The binder, an antibody Fv, covered a surface of a type II toxin-antitoxin system RelE/ParE family toxin formed by the N-terminal strand and the two helices that follow it. Every structure and binding outcome described here was computed, not measured.

Target: MVRITIVRSLALEIKKKFSKSEANKILDLLYTLEESPSKGKTVGNVGGVIIRELKYKGFRFYFVTDGFVLNCMKEKELIDLLMHFVRMSDKRKQQKVIDEIKEVLRNIGPSGFV

Starting design: VH: EVQLEQSGAELMKPGASVKISCKATGYTTTSSYIEWIKQRPGHSLEWIGEIFLATGDTYYNEKVKGKVTFTADASSNTAYMQLSSLTSEDSAVYYCARRTGAMAYWGQGTTLTVSS VL: DIELTQSPATLSVTPGDSVSLSCRASQSVLLNFHWYQQKSHESPRLLIKYAIFPESGIPSRFSGSGSGTDFTLSINSVETEDFGVYFCQQSNRYPFTFGGGTKLDIK

Modelled complex:
């Protein structure tokens, strides 16, 4: 089992956008990943880091793991993290990282609105 | 509604062993952690460890290594904690709690008294 | 182990007062931090989970704030049923740890 953590900006957004009842349902859903960490849709792998997506009523949540902790974030935080991977990669690996990021971006599509 | 029912109070001699049960009833799943917590009179809460009911996987506080053993019966939604080689320092109320992240459901507590 | 330090140890108030209870972690616990209430002769009760989210059935006068190392439980207009001991707890790193508690007493 992995430990779940929610990125602070995501937690604040959940509290702001949802009623108390709905926020608790979202938290319960996200923390079921502790028992079922493969839940949701795999949207890619960047530098060996697997990225998954879970949806709740049109909102998308992304899960990134370091092998011990599963970090739950919104699309914005994910994109920031992916850009950080590009900046930290060396020149030999950078094109592979960029190609992997492009695949993730294809799979996540437009944020949350249909 | 989830409820946790613990076994009754125990009066034990030093050196003995005791086994405390924690049965989950109501709308529950075996896909949950059962936490064990110790509270001595006038003291704070002390986390002993946890067991995952579906698999029997355990994690112990290092401070209780060799003292405590967790087991579970997934078919009855029951967790057990065994304490061995009892001393007066083991006298406390012991709680079980169910978590999916935070400990949202707590048993009523089991009072253990170790007296010569 | 992550040490949680609660202050004050005791807080004496009159019903209707608003209060804040503090808990400080020895290292960051992010948002894996929770508040519990324990009344005399009762089991602990979850109040606030993940620092800021009230549990179902918890009155709106209870709120949580903070992240990382500094956390606050606020009670707006304390009621007589609120007296008891309040514990903070972290679930960010094993072993899970509790604070020493803050006793909320009637003045």
């Amino acid at each position: 089992m992995v430990r779940i953590t929610i990125v602070r900006s995501l937690a604040l957004e959940i509290k702001k956008k949802f009623s108390k009842s709905e926020a608790n349902k979202i938290l319960d859903l996200l923390y079921t990943l502790e028992e079922s960490p493969s839940k949701g849709k795999t949207v890619g792998n960047v530098g060996g880091v697997i990225i998954r997506e879970l949806k709740y009523k049109g909102f998308r949540f992304y899960f990134v793991t370091d092998g011990f902790v599963l970090n739950c974030m919104k699309e914005k935080e994910l994109i920031d993290l992916l850009m950080h991977f590009v900046r930290m990669s060396d020149k030999r690996k950078q094109q592979k990282v960029i190609d992997e990021i492009k695949e993730v971006l294809r799979n996540i599509g437009p944020s949350g609105f249909v | 509604e989830v409820q946790l029912e613990q076994s009754g109070a125990e009066l034990m001699k030093p050196g003995a062993s005791v086994k405390i049960s924690c049965k989950a009833t109501g709308y529950t799943t075996t896909s949950s952690y059962i936490e064990w917590i110790k509270q001595r009179p006038g003291h704070s809460l002390e986390w002993i460890g946890e067991i995952f009911l579906a698999t029997g996987d355990t994690y112990y506080n290092e401070k209780v290594k060799g003292k405590v053993t967790f087991t579970a019966d997934a078919s009855s939604n029951t967790a057990y904690m065994q304490l061995s080689s009892l001393t007066s320092e083991d006298s406390a109320v012991y709680y079980c709690a169910r978590r999916t992240g935070a400990m949202a459901y707590w048993g009523q507590g089991t009072t253990l008294t170790v007296s010569s | 182990d992550i040490e949680l330090t609660q202050s004050p140890a005791t807080l004496s108030v009159t019903p209707g007062d608003s209060v804040s209870l503090s808990c400080r972690a020895s290292q960051s616990v992010l948002l894996n931090f929770h508040w519990y209430q324990q009344k005399s002769h009762e089991s602990p009760r979850l109040l606030i989970k993940y620092a800021i989210f009230p549990e179902s059935g918890i009155p709106s006068r209870f709120s949580g704030s903070g992240s990382g190392t500094d956390f606050t439980l606020s009670i707006n207009s304390v009621e007589t049923e609120d007296f008891g001991v309040y514990f903070c707890q972290q679930s960010n790193r094993y072993p899970f740890t509790f604070g020493g508690g803050t006793k909320l007493d009637i003045k």

Numbering is sequential along each chain. Binder residues are marked heavy or light, and unmarked residues belong to the target.

## Step 1

In heavy Phe52→Tyr / light Leu31→Asn, the original residues packed against Glu35 and Arg8, respectively. One would expect this variant to bind much more weakly than the starting design. It had no reliable pose. Both mutations added polarity at packing contacts, but their effects could not be separated.

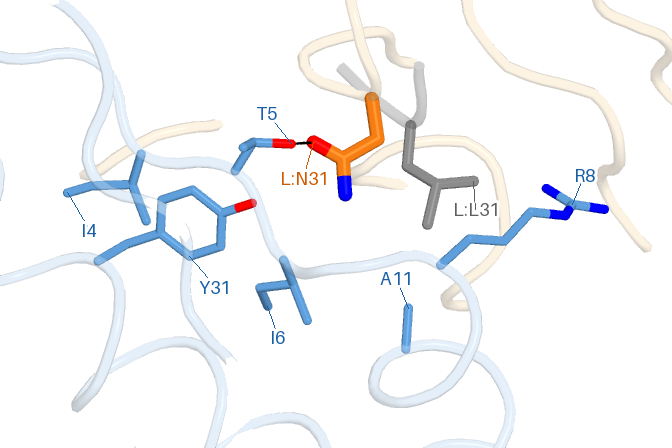
Light Leu31→Asn near target Thr5, Arg8 and Ala11, with the old side chain gray, the new one orange and target residues blue. Throughout, dashed lines are the polar contacts of just the one model drawn; some don't hold up in repeat predictions, and the text doesn't count them.

## Step 2

Light Tyr50→His / Phe53→Leu / Pro54→Asn / Asn92→Phe altered CDR-L2 and CDR-L3. Light Tyr50 had touched Leu27 and Tyr31, light Pro54 lay against Lys20, and the light Asn92 backbone bonded to Arg3. Light Phe53 sat among Ala11, Ile14, Lys15, Ala23 and Leu27. The predicted grip was far less firm, with no dependable placement. Leucine may have underfilled that largely hydrophobic site.

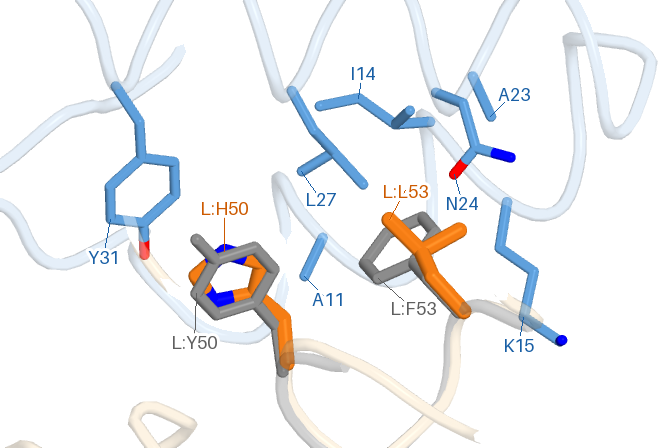
Light Phe53→Leu / Tyr50→His, overlaid on the earlier pose, near target Ile14, Leu27 and Tyr31.

## Step 3

Heavy Tyr33→His / light Leu31→Ile / light Phe53→Ile / light Tyr94→Lys changed residues that, in order, packed on Met1, packed on Arg8, lay between the helices and grazed Arg3. Much of the predicted affinity was lost, and the pose was uncertain. Removing three aromatic packing surfaces of this size may have contributed.

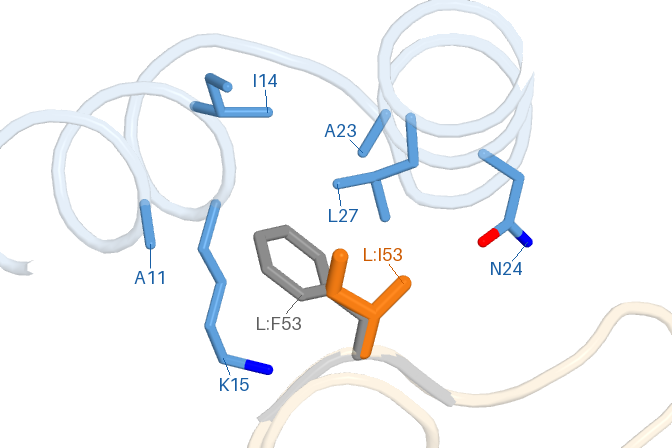
Light Phe53→Ile, overlaid on the earlier pose, near target Ala11, Ile14 and Leu27.

## Step 4

Heavy Phe52→Leu / light Ile52→Ala shortened the residue on Glu35 and one that packed on Ala11, Leu12 and Lys15 and made a backbone hydrogen bond to Lys15. The model suggested severely hindered recognition and gave no convincing complex. Lost nonpolar surface was a plausible cause.

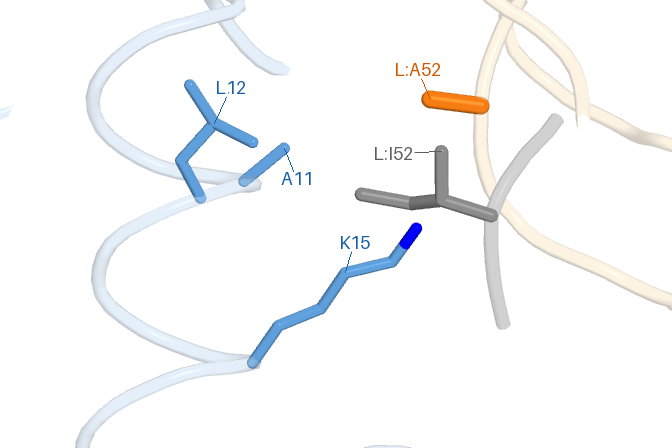
Light Ile52→Ala beside target Ala11, Leu12 and Lys15.

## Step 5

Heavy Gly101→Asp added a side chain where CDR-H3 only brushed Tyr31. Far weaker binding was expected from this mutation alone, and no trustworthy pose emerged. The position probably had little room, and nearby Asp28 may also have repelled the carboxylate.

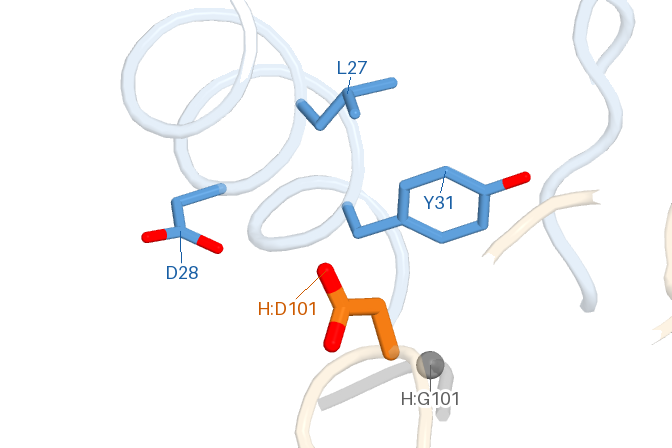
Heavy Gly101→Asp, overlaid on the earlier pose, near target Leu27, Asp28 and Tyr31.

## Step 6

Heavy Thr100→Asn / heavy Gly101→Met / light Tyr50→Leu / light Phe53→Tyr changed two residues at the edge of Tyr31 and the two rings on Leu27. The resulting binder was predicted to hold the target much less firmly and could not be placed reliably. Bulk at heavy 101 or a hydroxyl in the hydrophobic site could have been responsible.

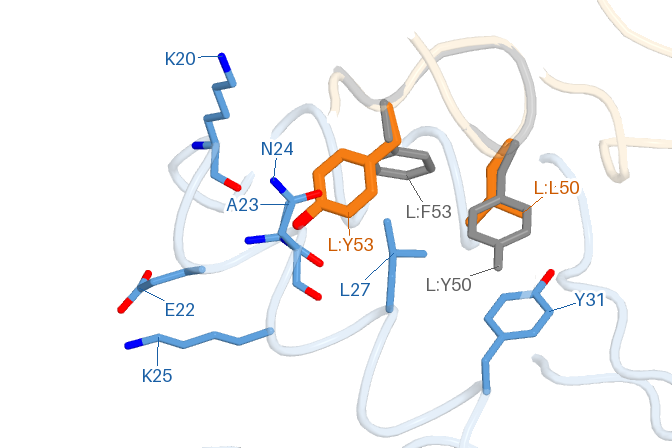
Light Phe53→Tyr / Tyr50→Leu, overlaid on the earlier pose, near target Ala23, Leu27 and Tyr31.

## Step 7

Heavy Arg99→Tyr / light Pro54→Val replaced the salt-bridge partner of Glu34 and the proline against Lys20. Computed affinity fell sharply, leaving the binding mode unresolved. Tyrosine cannot supply the positive charge, although losing proline may also have loosened CDR-L2.

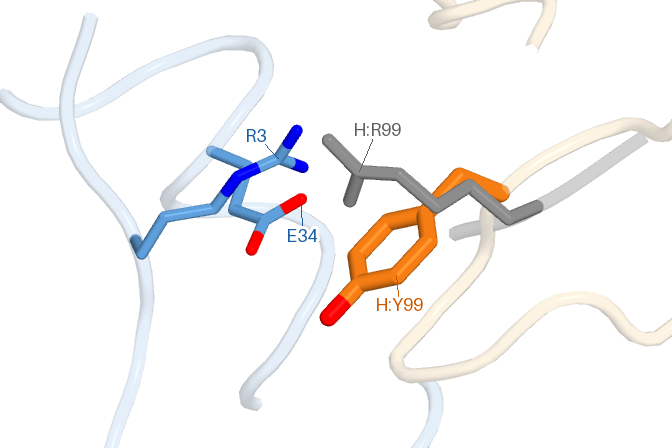
Heavy Arg99→Tyr near target Arg3 and Glu34.

## Step 8

Heavy Phe52→Leu / heavy Arg99→Pro / light Tyr94→His / light Phe96→Ser changed the contacts with Glu35 and Glu34 and two rings at the fringe of Arg3. The model indicated poorer recognition, again without a secure pose. Loss of the salt bridge was one possible cause. The starting design remained the best design so far.

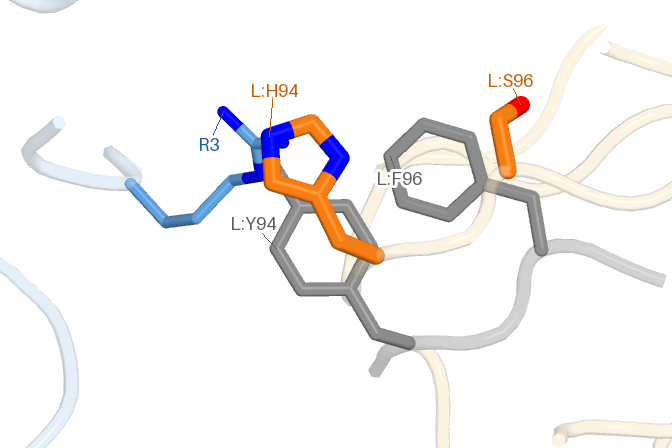
Light Tyr94→His / Phe96→Ser beside target Arg3.

## Step 9

In light Glu55→Asp / Asn92→Tyr, the glutamate had scarcely reached Lys20 and Asn24, while the asparagine bonded to Arg3 through its backbone. Tighter binding was expected, and both mutations were carried forward.

Light Asp55 made a backbone hydrogen bond to Lys20, and light Tyr92 kept the Arg3 bond while packing on Thr5. Heavy Tyr33 and heavy Gly101 gained hydrogen bonds to Glu34, and heavy Glu50 packed on Met1. These distant changes suggested that the whole Fv had settled more closely, though neither mutation could be credited alone.

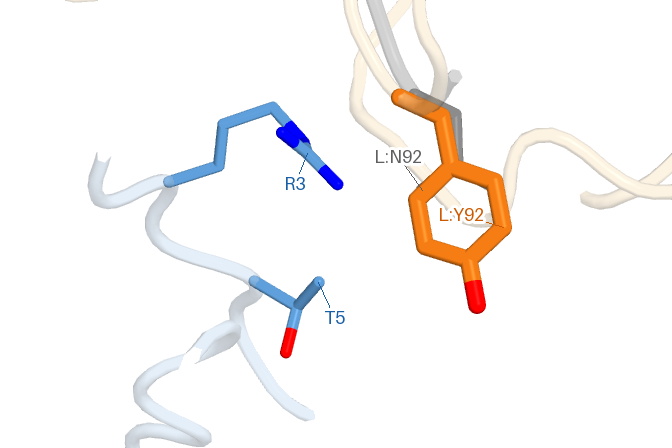
Light Asn92→Tyr beside target Arg3 and Thr5.

## Step 10

Light Ser91→Asn changed a residue that by then barely met Arg3. It yielded a much firmer predicted grip and became the best design so far.

The light Asn91 backbone bonded to Arg3, heavy Arg99 to the Val2 backbone, and light Asn32 to Thr5. Light Leu30 and light Tyr92 stopped packing on Thr5, the latter moving onto Val69. Because the new direct bond used the backbone, asparagine probably acted indirectly, adjusting how the loops met the strand.

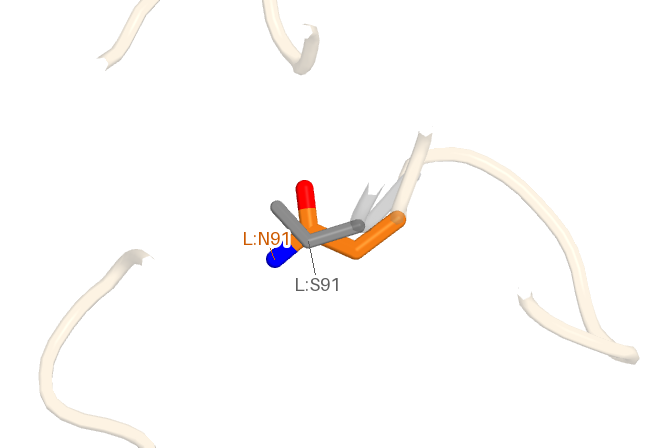
Light Ser91→Asn, with no target residue close enough to be drawn.

## Step 11

Heavy Thr100→Arg / light Asp55→Glu replaced a threonine loosely adjoining Tyr31, Glu34 and Glu35, and the aspartate whose backbone bonded to Lys20. Predicted affinity was essentially neither gained nor lost, and the pair was not kept.

Heavy Arg100 formed a salt bridge with Asp28, and light Glu55 retained the backbone bond. Light Tyr92 reached Asp66 and Phe68, and light Tyr94 bonded to Arg3. The cost of desolvating these polar groups may have offset the added contacts.

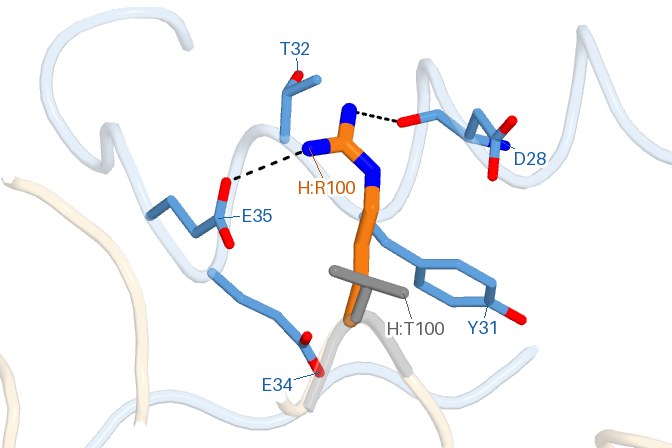
Heavy Thr100→Arg near target Asp28, Tyr31 and Glu35.

## Step 12

Heavy Ser32→Asn enlarged a CDR-H1 residue in marginal contact with Glu35. The model suggested that it hindered recognition, and it was set aside. The asparagine remained marginal, while heavy Ser31 took up packing on Glu35 and heavy Tyr33 and heavy Phe52 lost it. A small loop shift had apparently traded two aromatic contacts for a lesser one.

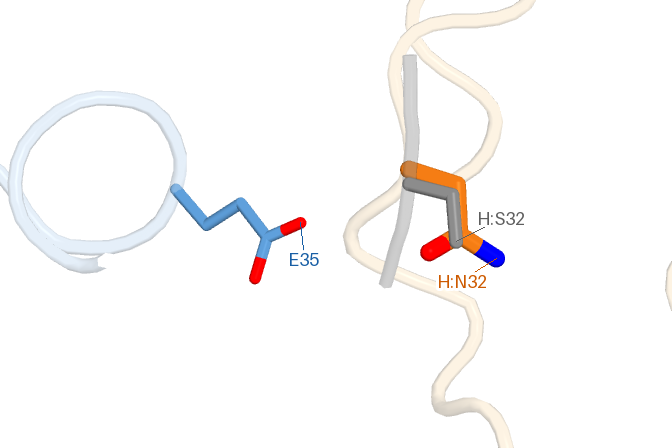
Heavy Ser32→Asn near target Glu35.

## Step 13

Heavy Tyr33→Phe removed the hydroxyl from a residue that packed on Met1, Glu34 and Glu35 and hydrogen-bonded to the backbones of Val2 and Glu34. This variant would be expected to bind more weakly than the best design so far.

The ring kept its packing, but both bonds disappeared, as did the one from heavy Arg99 to Val2. New contacts from heavy Thr100 to Glu35, light Tyr50 to Leu27 and light Ser56 to Asn24 did not compensate. The hydroxyl therefore appeared to anchor this end of the interface.

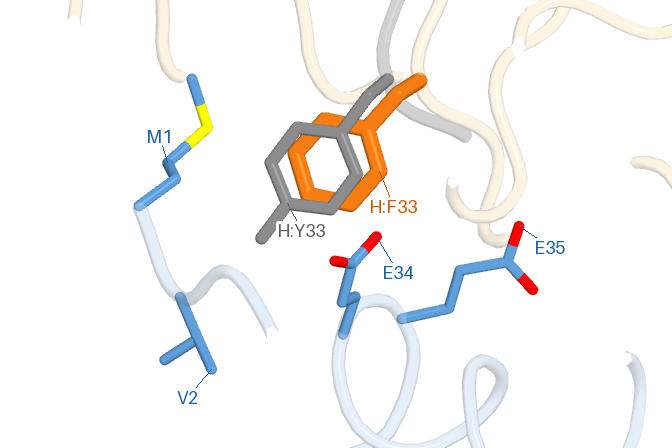
Heavy Tyr33→Phe among target Met1, Val2, Glu34 and Glu35.

## Step 14

Heavy Tyr33→His / heavy Arg98→Leu / light Leu30→Phe / light Tyr92→Lys changed, in order, that same tyrosine, a salt-bridge partner of Glu35, a leucine grazing Thr5, and the residue contacting Arg3 and Val69. The modelled grip was far weaker, with no credible pose. Losing both the hydroxyl and the charge beside the two glutamates was a likely contributor.

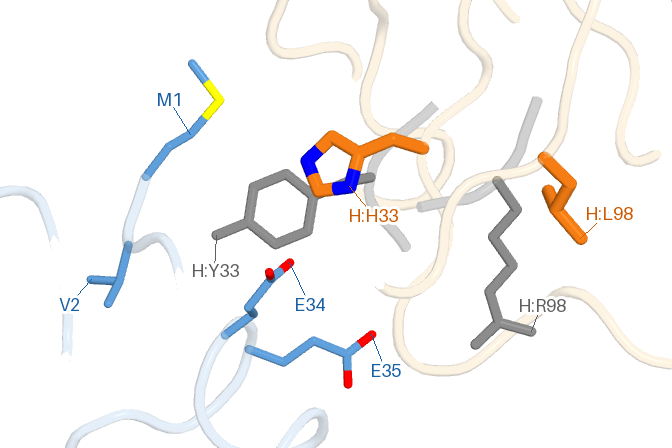
Heavy Tyr33→His / Arg98→Leu near target Met1, Glu34 and Glu35.

## Step 15

In heavy Phe52→Glu / heavy Thr58→Phe / heavy Gly101→Trp / light Asn32→Met, the original heavy residues packed on Glu35, skimmed Met1 and made a backbone bond to Glu34, respectively. Light Asn32 bonded to Thr5 and the Ile4 backbone. A large loss of affinity was predicted, and the complex was poorly defined. Charge repulsion at Glu35, crowding by tryptophan and lost bonds to the strand were all plausible causes.

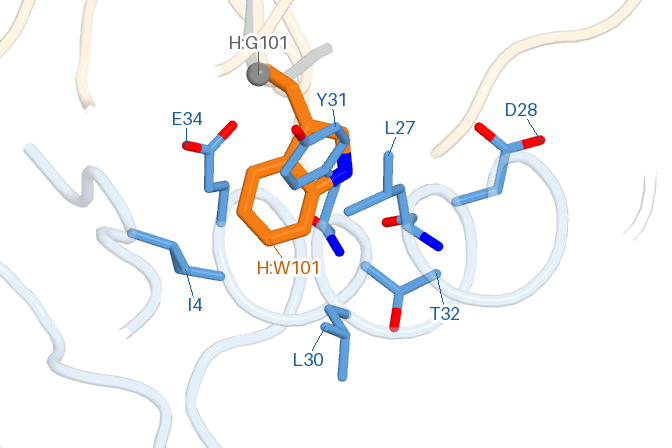
Heavy Gly101→Trp, overlaid on the earlier pose, near target Leu27, Tyr31 and Glu34.

## Step 16

Heavy Ser32→Asn / heavy Thr100→Leu / light Leu30→Arg / light Tyr50→Asn replaced three peripheral residues, near Glu35, Tyr31 and Thr5, and a ring packed on Tyr31. The model indicated enhanced recognition, and all four mutations were retained.

Heavy Leu100 packed on Asp28, Tyr31 and Thr32, and light Arg30 hydrogen-bonded to Asn71. Light Asn50 both packed on and bonded to Tyr31. Light Lys49 gained packing on Leu27 and a salt bridge with Asp28, and light Tyr92 added Phe68. These gains apparently outweighed the lost bonds from heavy Arg99 to Val2, heavy Gly101 to Glu34 and light Asn91 to Arg3. Heavy Asn32, unfavorable alone, still hardly touched Glu35 and may simply have been tolerated.

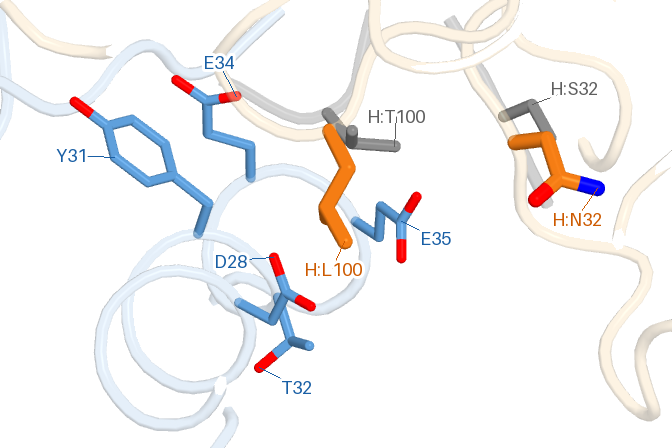
Heavy Thr100→Leu / Ser32→Asn near target Asp28, Tyr31, Thr32 and Glu35.

## Final design

The step 16 variant, which also carried the mutations of steps 9 and 10, was the best overall. It was predicted to bind far better than the starting design, with a confidently modelled interface.

Final sequence: VH: EVQLEQSGAELMKPGASVKISCKATGYTTTSNYIEWIKQRPGHSLEWIGEIFLATGDTYYNEKVKGKVTFTADASSNTAYMQLSSLTSEDSAVYYCARRLGAMAYWGQGTTLTVSS VL: DIELTQSPATLSVTPGDSVSLSCRASQSVRLNFHWYQQKSHESPRLLIKNAIFPDSGIPSRFSGSGSGTDFTLSINSVETEDFGVYFCQQNYRYPFTFGGGTKLDIK

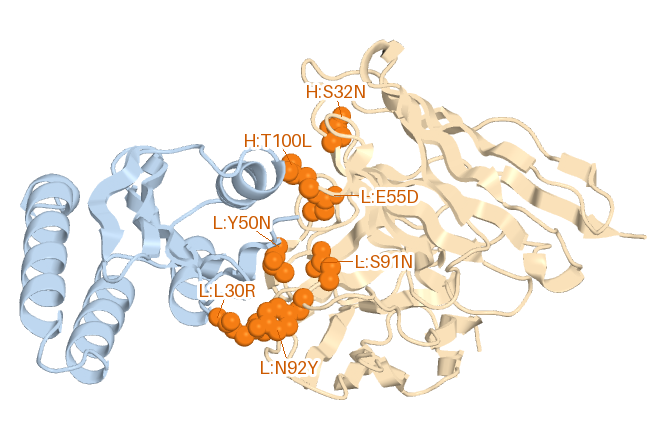
The final complex, with the target pale blue, the binder pale orange and side chains that differ from the start as orange spheres.

## What the predictions favored

At Glu34 and Glu35, the predictions favored tyrosine with its hydroxyl at heavy 33, arginines at heavy 98 and 99, and phenylalanine at heavy 52. On the helices, they favored nonpolar packing by light Ile52, light Phe53 and heavy Leu100, with light Lys49 paired to Asp28 and light Asn50 bonded to Tyr31. Along the N-terminal strand and its neighbors, they favored asparagine at light 32 and 91, leucine at light 31, tyrosine at light 92 and arginine at light 30.

Most of these preferences came from combined mutations. Single mutations supported light Asn91 and heavy Tyr33, and argued against aspartate at heavy 101 and against heavy Asn32 on its own. More tentatively, the predictions advised against any side chain at heavy 101, against replacing light Phe53, and against removing positive charge or adding negative charge beside the two glutamates.